Scientist: The target is a DUF306 domain-containing protein from Leucobacter.

Target sequence: MAAGVLALSLSACGTPGGGAAQSGESGEGNRVDVGQEVLGSWSSDEKGTPRLEFSEDGTVQGTDGCNGISTSYEVQDDRVVLKEFASTLKACLGVDDWLRGVHEVRPEGDTLLVSNAAGEEIGELHRDA

Starting minibinder: GIIVEKPYMTITRDGTRYTVRFKSGRVMTFENAYRLEVIADDVYYLYAYDKDGKEDERYYLQLRPQ

Here is the predicted structure of the unmutated complex.
Amino acid sequence: MAAGVLALSLSACGTPGGGAAQSGESGEGNRVDVGQEVLGSWSSDEKGTPRLEFSEDGTVQGTDGCNGISTSYEVQDDRVVLKEFASTLKACLGVDDWLRGVHEVRPEGDTLLVSNAAGEEIGELHRDA
Amino acid sequence: GIIVEKPYMTITRDGTRYTVRFKSGRVMTFENAYRLEVIADDVYYLYAYDKDGKEDERYYLQLRPQ
């Protein structure tokens, strides 16, 4: 196929690459890119299994353990800030719904530090496998 | 029709469907709702029916642009 072009695109699409551009350099280097680090699913093993999943299209879906969460995010320097927020408002006995207070998250390795709009840390999530 | 109109977003109602459209292009759709309550500027409760038809669901919406 003339696809030599598309075969070359093996590097382009979703193959990770960030691809080909990572040419062996330190794409693996020391720089922290929170927008890339935050992608994927994060949860806690407490009752209700609160979780957030960050997608490349800027959307965030999850649950605070009781109610579903839908929001979007932007990257601001080394912080990830959540935007327009919607959730359900059911009551669940025995569930600490602290994650509904999320305004900002900060990935640090396999831990996601979660803060509220007042800048207070309110909890942590951990990267799903 | 349009039930809330702001420079950065609109909320429309069509029967039990409520749609929030932001200038950013983001859209939220709620299919089984019946009442929007203004709590504060850009903060709302949206009341909805659950899967059994009871009026027992409520959404919290914070729609302020950041």

Colleague: Every structure and every effect on binding here is computed, a model's judgment of the interface rather than a measurement.

Scientist: What does Met28Tyr/Tyr60Val/Leu63Val do to the binder?

Colleague: Met28 rests against the target's Glu84 and Ala86. Tyr60 touches target Phe85 and Leu89 and pairs backbones with Ser87, while Leu63 grazes Glu84 and Phe85. The variant ranks worse, with no reliable placement on the target. The three effects can't be separated here.

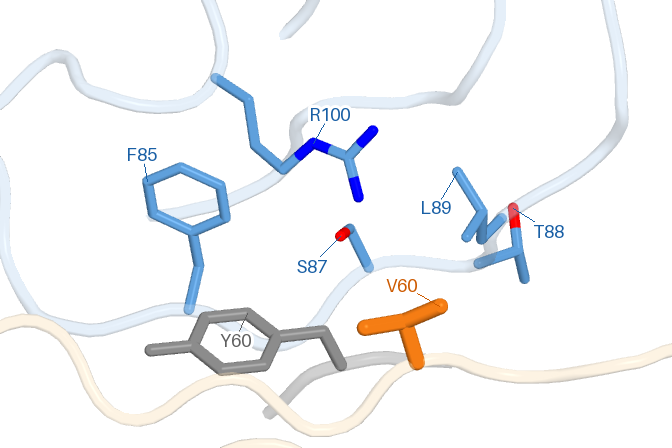
Tyr60Val near target Phe85, Ser87 and Leu89, with the old side chain gray, the new one orange and target residues blue. The close-ups each come from a single predicted structure, whose polar contacts are dashed; the text counts only contacts that most of the models share.

Scientist: And Met28Tyr alone, beside target Glu84 and Ala86?

Colleague: Predicted affinity is lower, and the docking is uncertain. A rigid ring may not fit where flexible methionine does. The starting design remains the current lead.

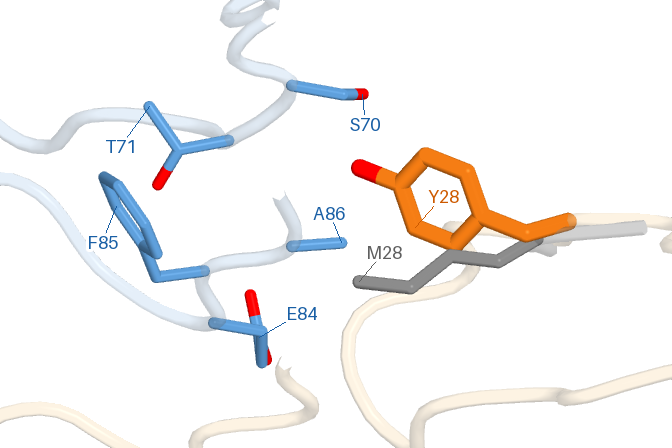
Met28Tyr, overlaid on the earlier pose, near target Glu84 and Ala86.

Scientist: What about Arg58Phe/Gln62Asn/Arg64Lys?

Colleague: Arg58 and Gln62 share a strand and form backbone hydrogen bonds with target Leu89 and Phe85, respectively. Arg58 also leans on Leu89, while Arg64, in a loop, has no steady partner. The modelled interface improves greatly, making this the current lead. Both backbone pairings persist, Lys64 brushes target Lys83, and binder Ser24 and Leu63 gain contact with target Glu84. Phenylalanine plausibly suits the greasy Leu89 better than arginine, though no swap is isolated.

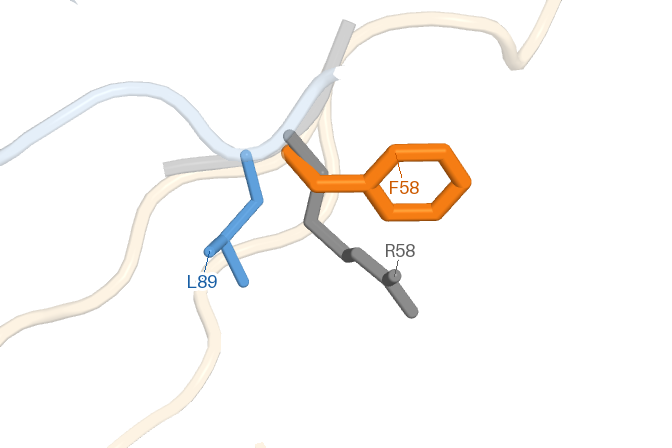
Arg58Phe beside target Leu89.

Scientist: How does Arg26Val/Tyr60Met/Leu61Ile fare?

Colleague: Arg26 forms a salt bridge with target Glu84 and a hydrogen bond with Ser70. Tyr60 lies against target Phe85 and Leu89, and Leu61 against Ala86. This ranks far worse, without a dependable pose. Valine cannot supply those polar side-chain bonds, which may contribute.

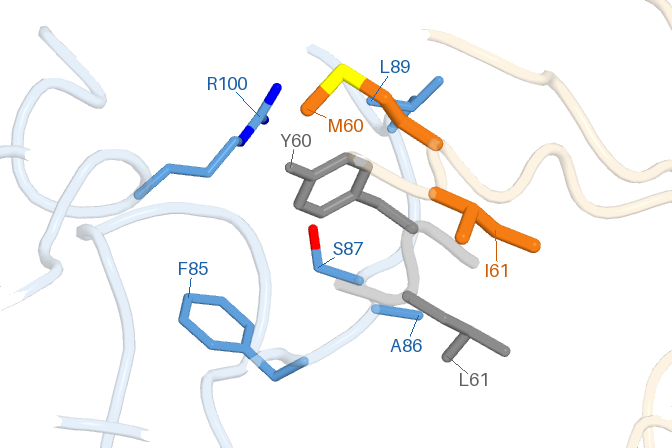
Tyr60Met/Leu61Ile near target Phe85, Ala86 and Leu89.

Scientist: Take Asn62Glu/Leu63Ser/Lys64Phe. Asn62 pairs with the target's Phe85, Leu63 touches its Glu84, and Lys64 skims its Lys83.

Colleague: The variant is predicted to bind much more weakly, and the model cannot settle where it sits. Losing leucine's nonpolar contact is one possible cause.

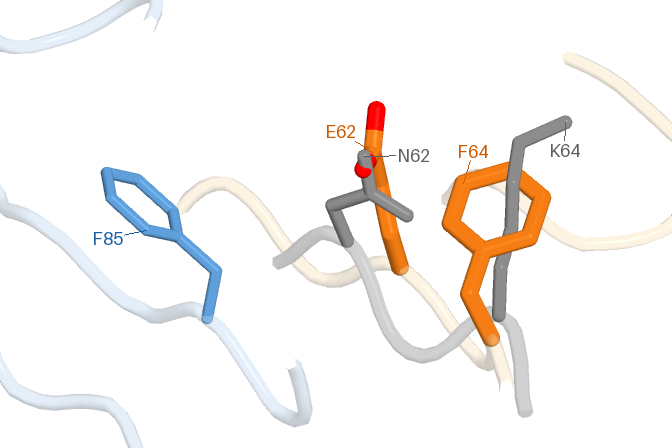
Asn62Glu/Lys64Phe, overlaid on the earlier pose, near target Phe85.

Scientist: What happens with Leu61Tyr, where leucine meets target Ala86?

Colleague: Predicted affinity is far lower, with no clear binding arrangement. Leu61 sits between two binder residues that pair with the target's backbone, so a bulky ring might push the strands apart.

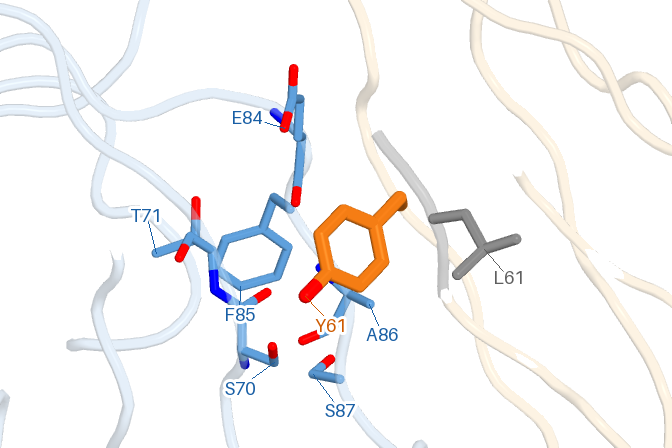
Leu61Tyr, overlaid on the earlier pose, near target Phe85, Ala86 and Ser87.

Scientist: And Tyr60Arg/Leu61Phe/Gln66Asp?

Colleague: Tyr60 and Leu61 cover target Phe85, Ala86 and Leu89, and Gln66's backbone hydrogen-bonds to target Gln76. The modelled interface deteriorates sharply, leaving no trustworthy pose. Putting charge against nonpolar residues, or another ring at 61, could be responsible.

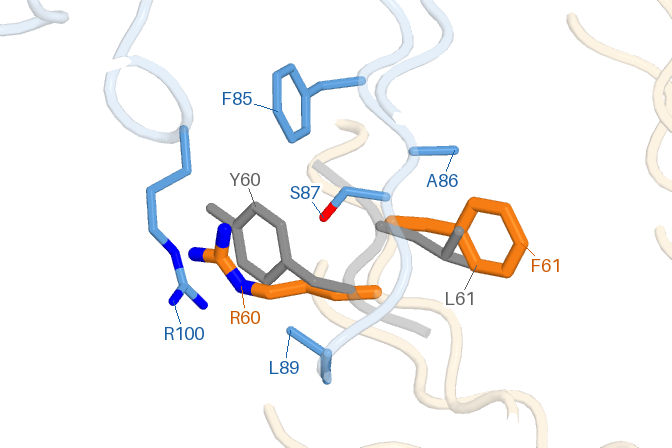
Tyr60Arg/Leu61Phe near target Phe85, Ala86 and Leu89.

Scientist: Leu63 is a loop residue resting on target Glu84. What does Leu63Tyr do?

Colleague: It ranks much worse, and its placement is unresolved. The site may need something close to leucine's size and shape.

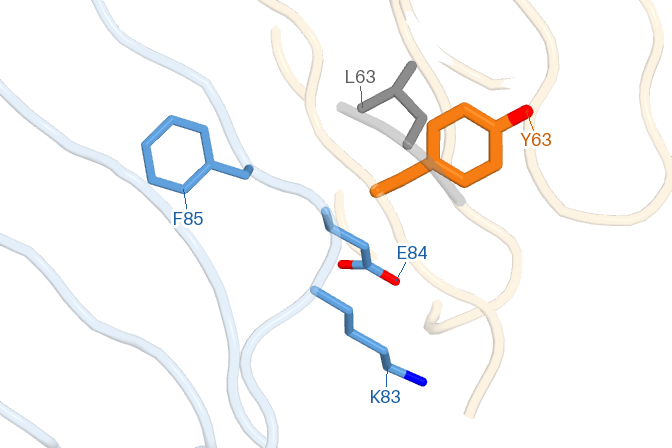
Leu63Tyr, overlaid on the earlier pose, near target Lys83, Glu84 and Phe85.

Scientist: What of Phe22Arg/Tyr60Phe/Asn62Asp?

Colleague: Phe22 touches target Glu84, while Tyr60 and Asn62 pair with target Ser87 and Phe85. Binding is predicted to be far weaker, with no convincing pose. Arginine might seem a natural partner for glutamate, but any benefit is invisible in this combination.

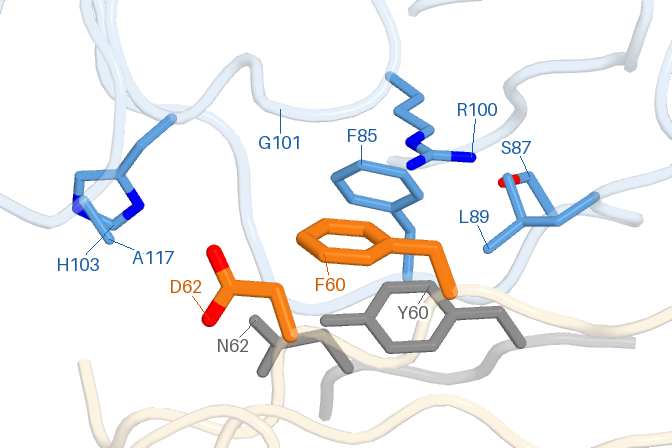
Tyr60Phe/Asn62Asp near target Phe85, Ser87 and Arg100.

Scientist: Consider Phe22Leu/Leu61His/Asn62Glu. The old residues meet target Glu84, Ala86 and Phe85, respectively.

Colleague: Predicted affinity is much lower, and the complex is poorly defined. Histidine again puts a ring at 61, and glutamate adds charge near the target's Phe85, but neither can be singled out.

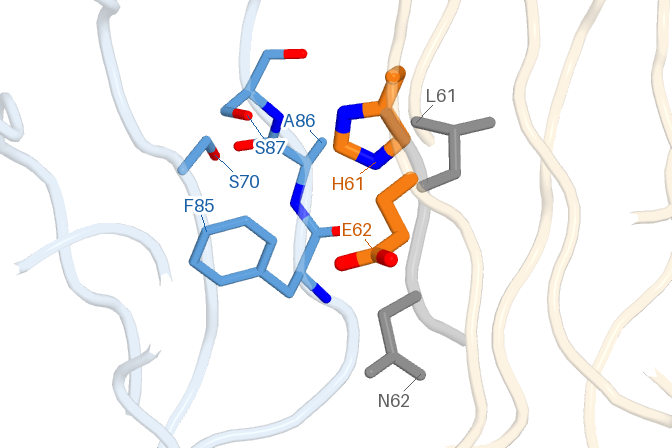
Leu61His/Asn62Glu, overlaid on the earlier pose, near target Phe85 and Ala86.

Scientist: What about just Tyr60His, at the contact with target Phe85 and Leu89?

Colleague: That ranks far worse, and the model finds no firm position for it. Backbone pairing with target Ser87 is possible for either residue, so tyrosine's side chain probably matters in its own right.

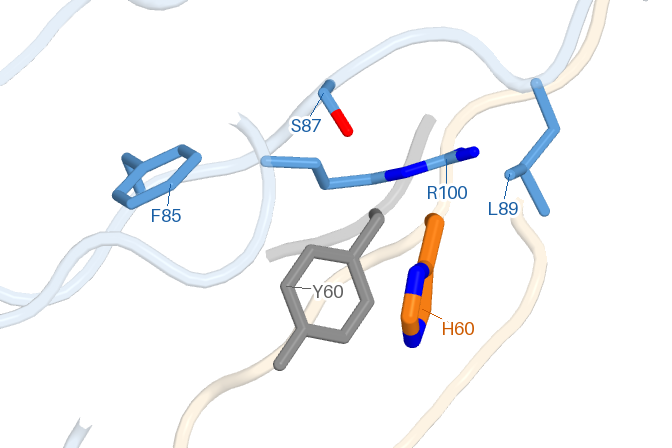
Tyr60His near target Phe85, Ser87, Leu89 and Arg100.

Scientist: How does Arg26His/Val38Arg/Gln66Ile compare?

Colleague: Arg26 has its salt bridge to target Glu84, Val38 has no steady target contact, and Gln66's backbone bonds to target Gln76. The variant is predicted to bind more tightly and becomes the current lead. His26 hydrogen-bonds to target Glu84 and touches Lys83, while Arg38 finds no partner. Ile66 nestles against target Glu74, Val81, Leu82 and Lys83, and binder Tyr60 shifts from target Phe85 to Arg100. Isoleucine's fit against that partly nonpolar patch may explain the gain, though it isn't tested alone.

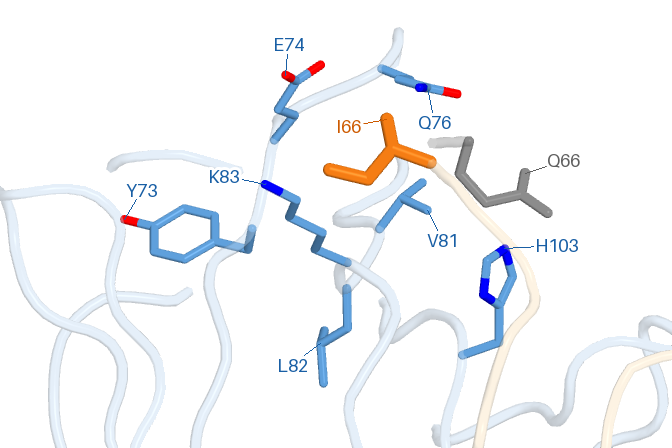
Gln66Ile near target Glu74, Val81, Leu82 and Lys83.

Scientist: And Tyr59Leu/Tyr60Thr/Asn62Met?

Colleague: Tyr59 touches target Thr88, and Tyr60 touches Leu89 and Arg100. Asn62, besides pairing with target Phe85, now hydrogen-bonds to the backbone of Arg100 and Val102. The modelled interface deteriorates badly, and the pose is uncertain. Removing two rings and asparagine's amide probably gives up both packing and hydrogen bonds.

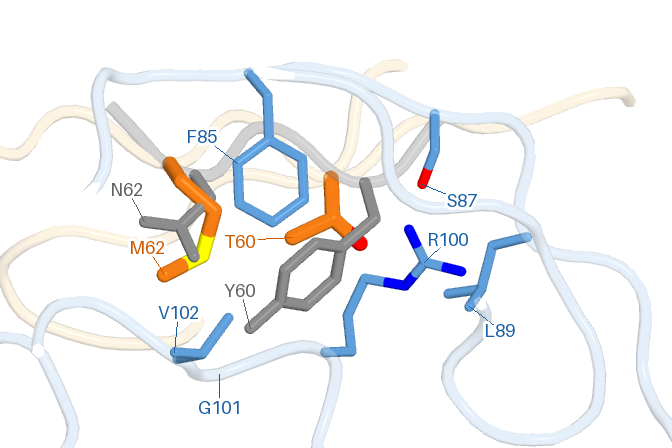
Tyr60Thr/Asn62Met, overlaid on the earlier pose, near target Phe85, Arg100 and Val102.

Scientist: Take Tyr45His/Tyr59Phe/Ile66His. Tyr45 meets target Leu89, Tyr59 meets Thr88, and Ile66 occupies the patch around Val81.

Colleague: It ranks much worse. His45 and Phe59 keep those partners, but His66 touches only target Lys83 and His103, leaving Glu74, Val81 and Leu82. That lost packing is a likely contributor, although contacts also shift along the binder's strand from 26 to 30.

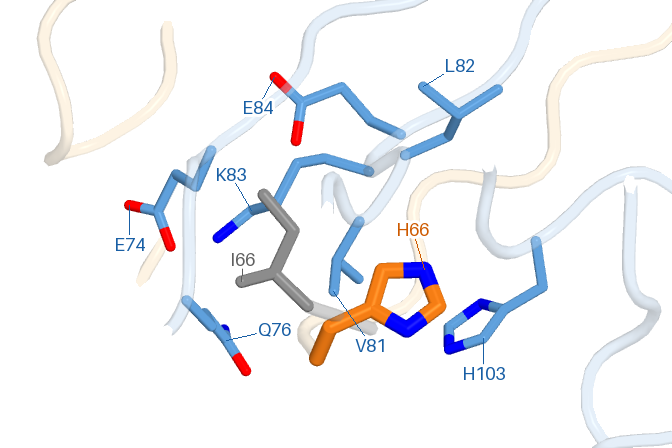
Ile66His near target Val81, Leu82, Lys83 and His103.

Scientist: In the current lead, Leu63 only grazes target Glu84 and Phe85. What does Leu63Ala do?

Colleague: Predicted affinity is far lower, with no reliable docking. Such light contacts don't explain that. Since both tyrosine and alanine fare poorly, leucine may help shape the binder's own loop.

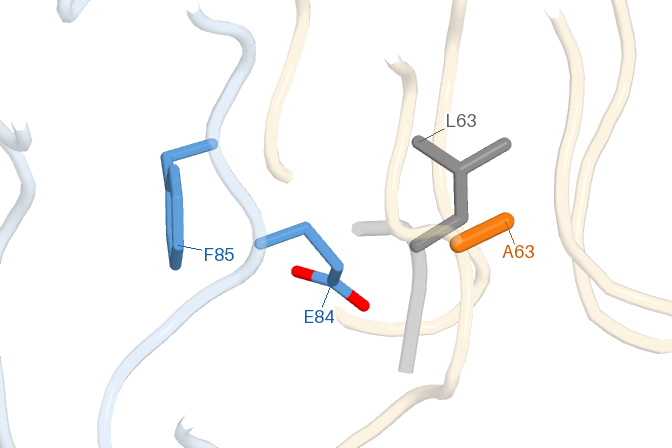
Leu63Ala near target Glu84 and Phe85.

Scientist: And Phe22Leu by itself, next to target Glu84?

Colleague: It is predicted to bind far more weakly, without a settled pose. Nonpolar character alone seems insufficient, and the ring may support both that contact and the binder's fold.

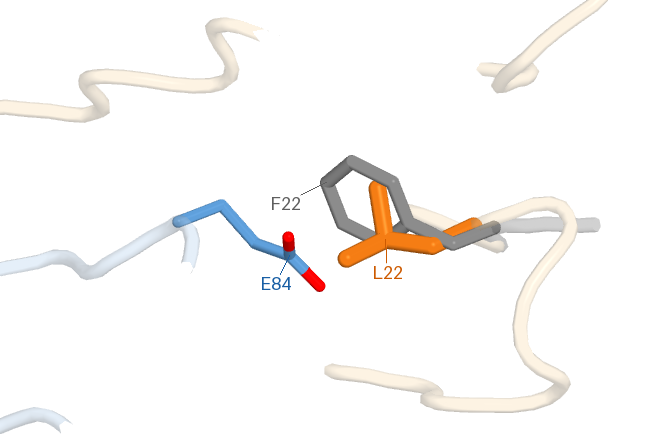
Phe22Leu, overlaid on the earlier pose, beside target Glu84.

Scientist: What about Phe58Leu/Asn62Asp/Pro65Val?

Colleague: Phe58 lies on target Leu89, Asn62 bonds to the backbone of target Phe85, Arg100 and Val102, and Pro65 brushes target Glu84 and His103. The modelled interface deteriorates greatly, and the binder shifts. Leu58 keeps its contacts and Val65 meets target Glu84, but Asp62 retains only the Phe85 pairing. Unlike asparagine, aspartate's side chain cannot normally donate hydrogen bonds, which may account for part of the loss.

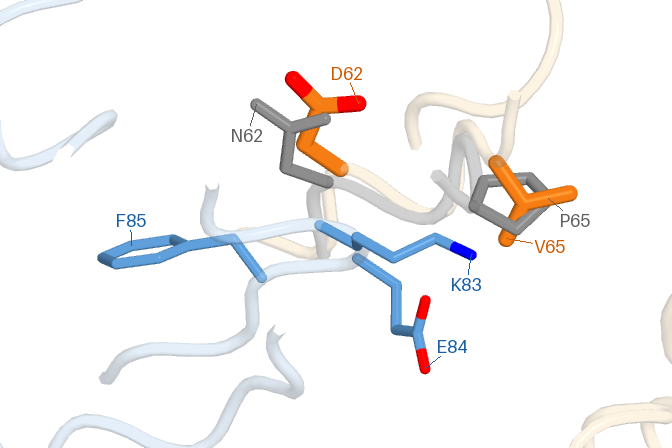
Asn62Asp/Pro65Val, with the old binder overlaid on the new pose, near target Lys83, Glu84 and Phe85.

Scientist: How does Tyr45Asn fare, where tyrosine rests on target Leu89?

Colleague: Predicted affinity is much higher, and this becomes the current lead. Asn45 still touches target Leu89, so the contacts don't explain the gain. A smaller side chain may ease crowding.

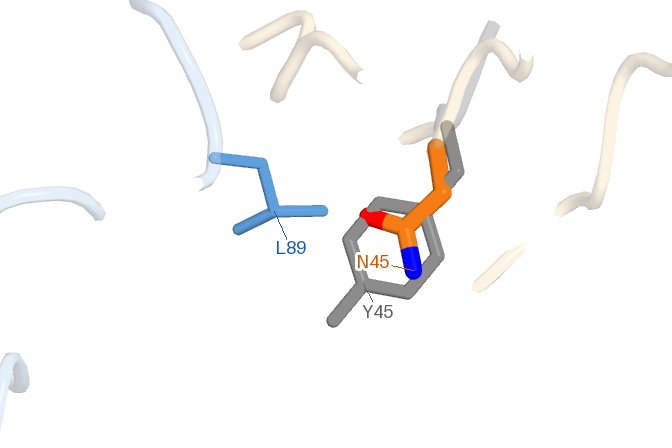
Tyr45Asn beside target Leu89.

Scientist: And Asp42Leu/Asn45Trp/Leu63Ala? Asp42 skims target Ala117, Asn45 touches Leu89, and Leu63 grazes Glu84 and Phe85.

Colleague: That ranks far worse, with no credible placement. Leu63Ala was already costly alone, so this says little about the other swaps.

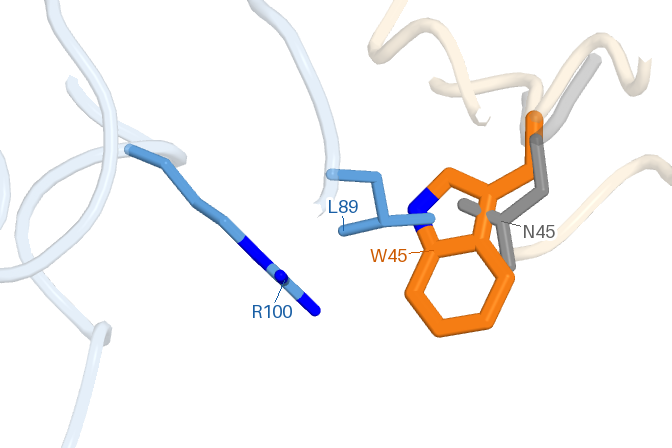
Asn45Trp, overlaid on the earlier pose, near target Leu89 and Arg100.

Scientist: Which design is best overall?

Colleague: The one carrying Arg26His/Val38Arg/Tyr45Asn/Arg58Phe/Gln62Asn/Arg64Lys/Gln66Ile. It ranks far better than the start, and its interface is confidently predicted.

Final sequence: GIIVEKPYMTITRDGTRYTVRFKSGHVMTFENAYRLERIADDVYNLYAYDKDGKEDEFYYLNLKPI

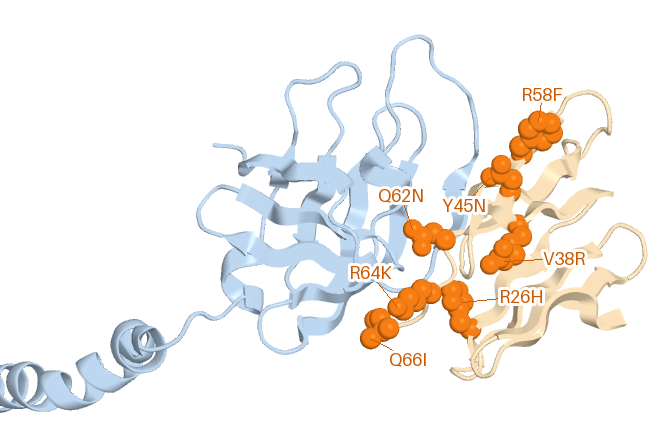
The final complex, with the target pale blue, the binder pale orange and side chains that differ from the start as orange spheres.

Scientist: So what does this target want from a binder?

Colleague: The predictions favor a strand whose positions 58, 60 and 62 pair backbones with target Leu89, Ser87 and Phe85. Along it, they favor tyrosine at 60 against target Leu89 and Arg100, and leucine at 61 against Ala86. The best design also has an aromatic ring at 58 and a short amide at 62 that reaches the target's backbone at Arg100 and Val102.

Around target Glu84, they favor phenylalanine at 22 and flexible methionine at 28, with histidine at 26 providing a hydrogen bond. At the binder's tail, Lys64 meets target His103 and Ala117, and nonpolar Ile66 covers target Val81 and Leu82. Support for the choices at 26, 58, 62, 64 and 66 comes only from combined swaps.

Single swaps favor small asparagine over tyrosine at 45. They argue against tyrosine at 28 or 61, leucine at 22, histidine at 60, and making Leu63 much larger or smaller, however light its contact looks.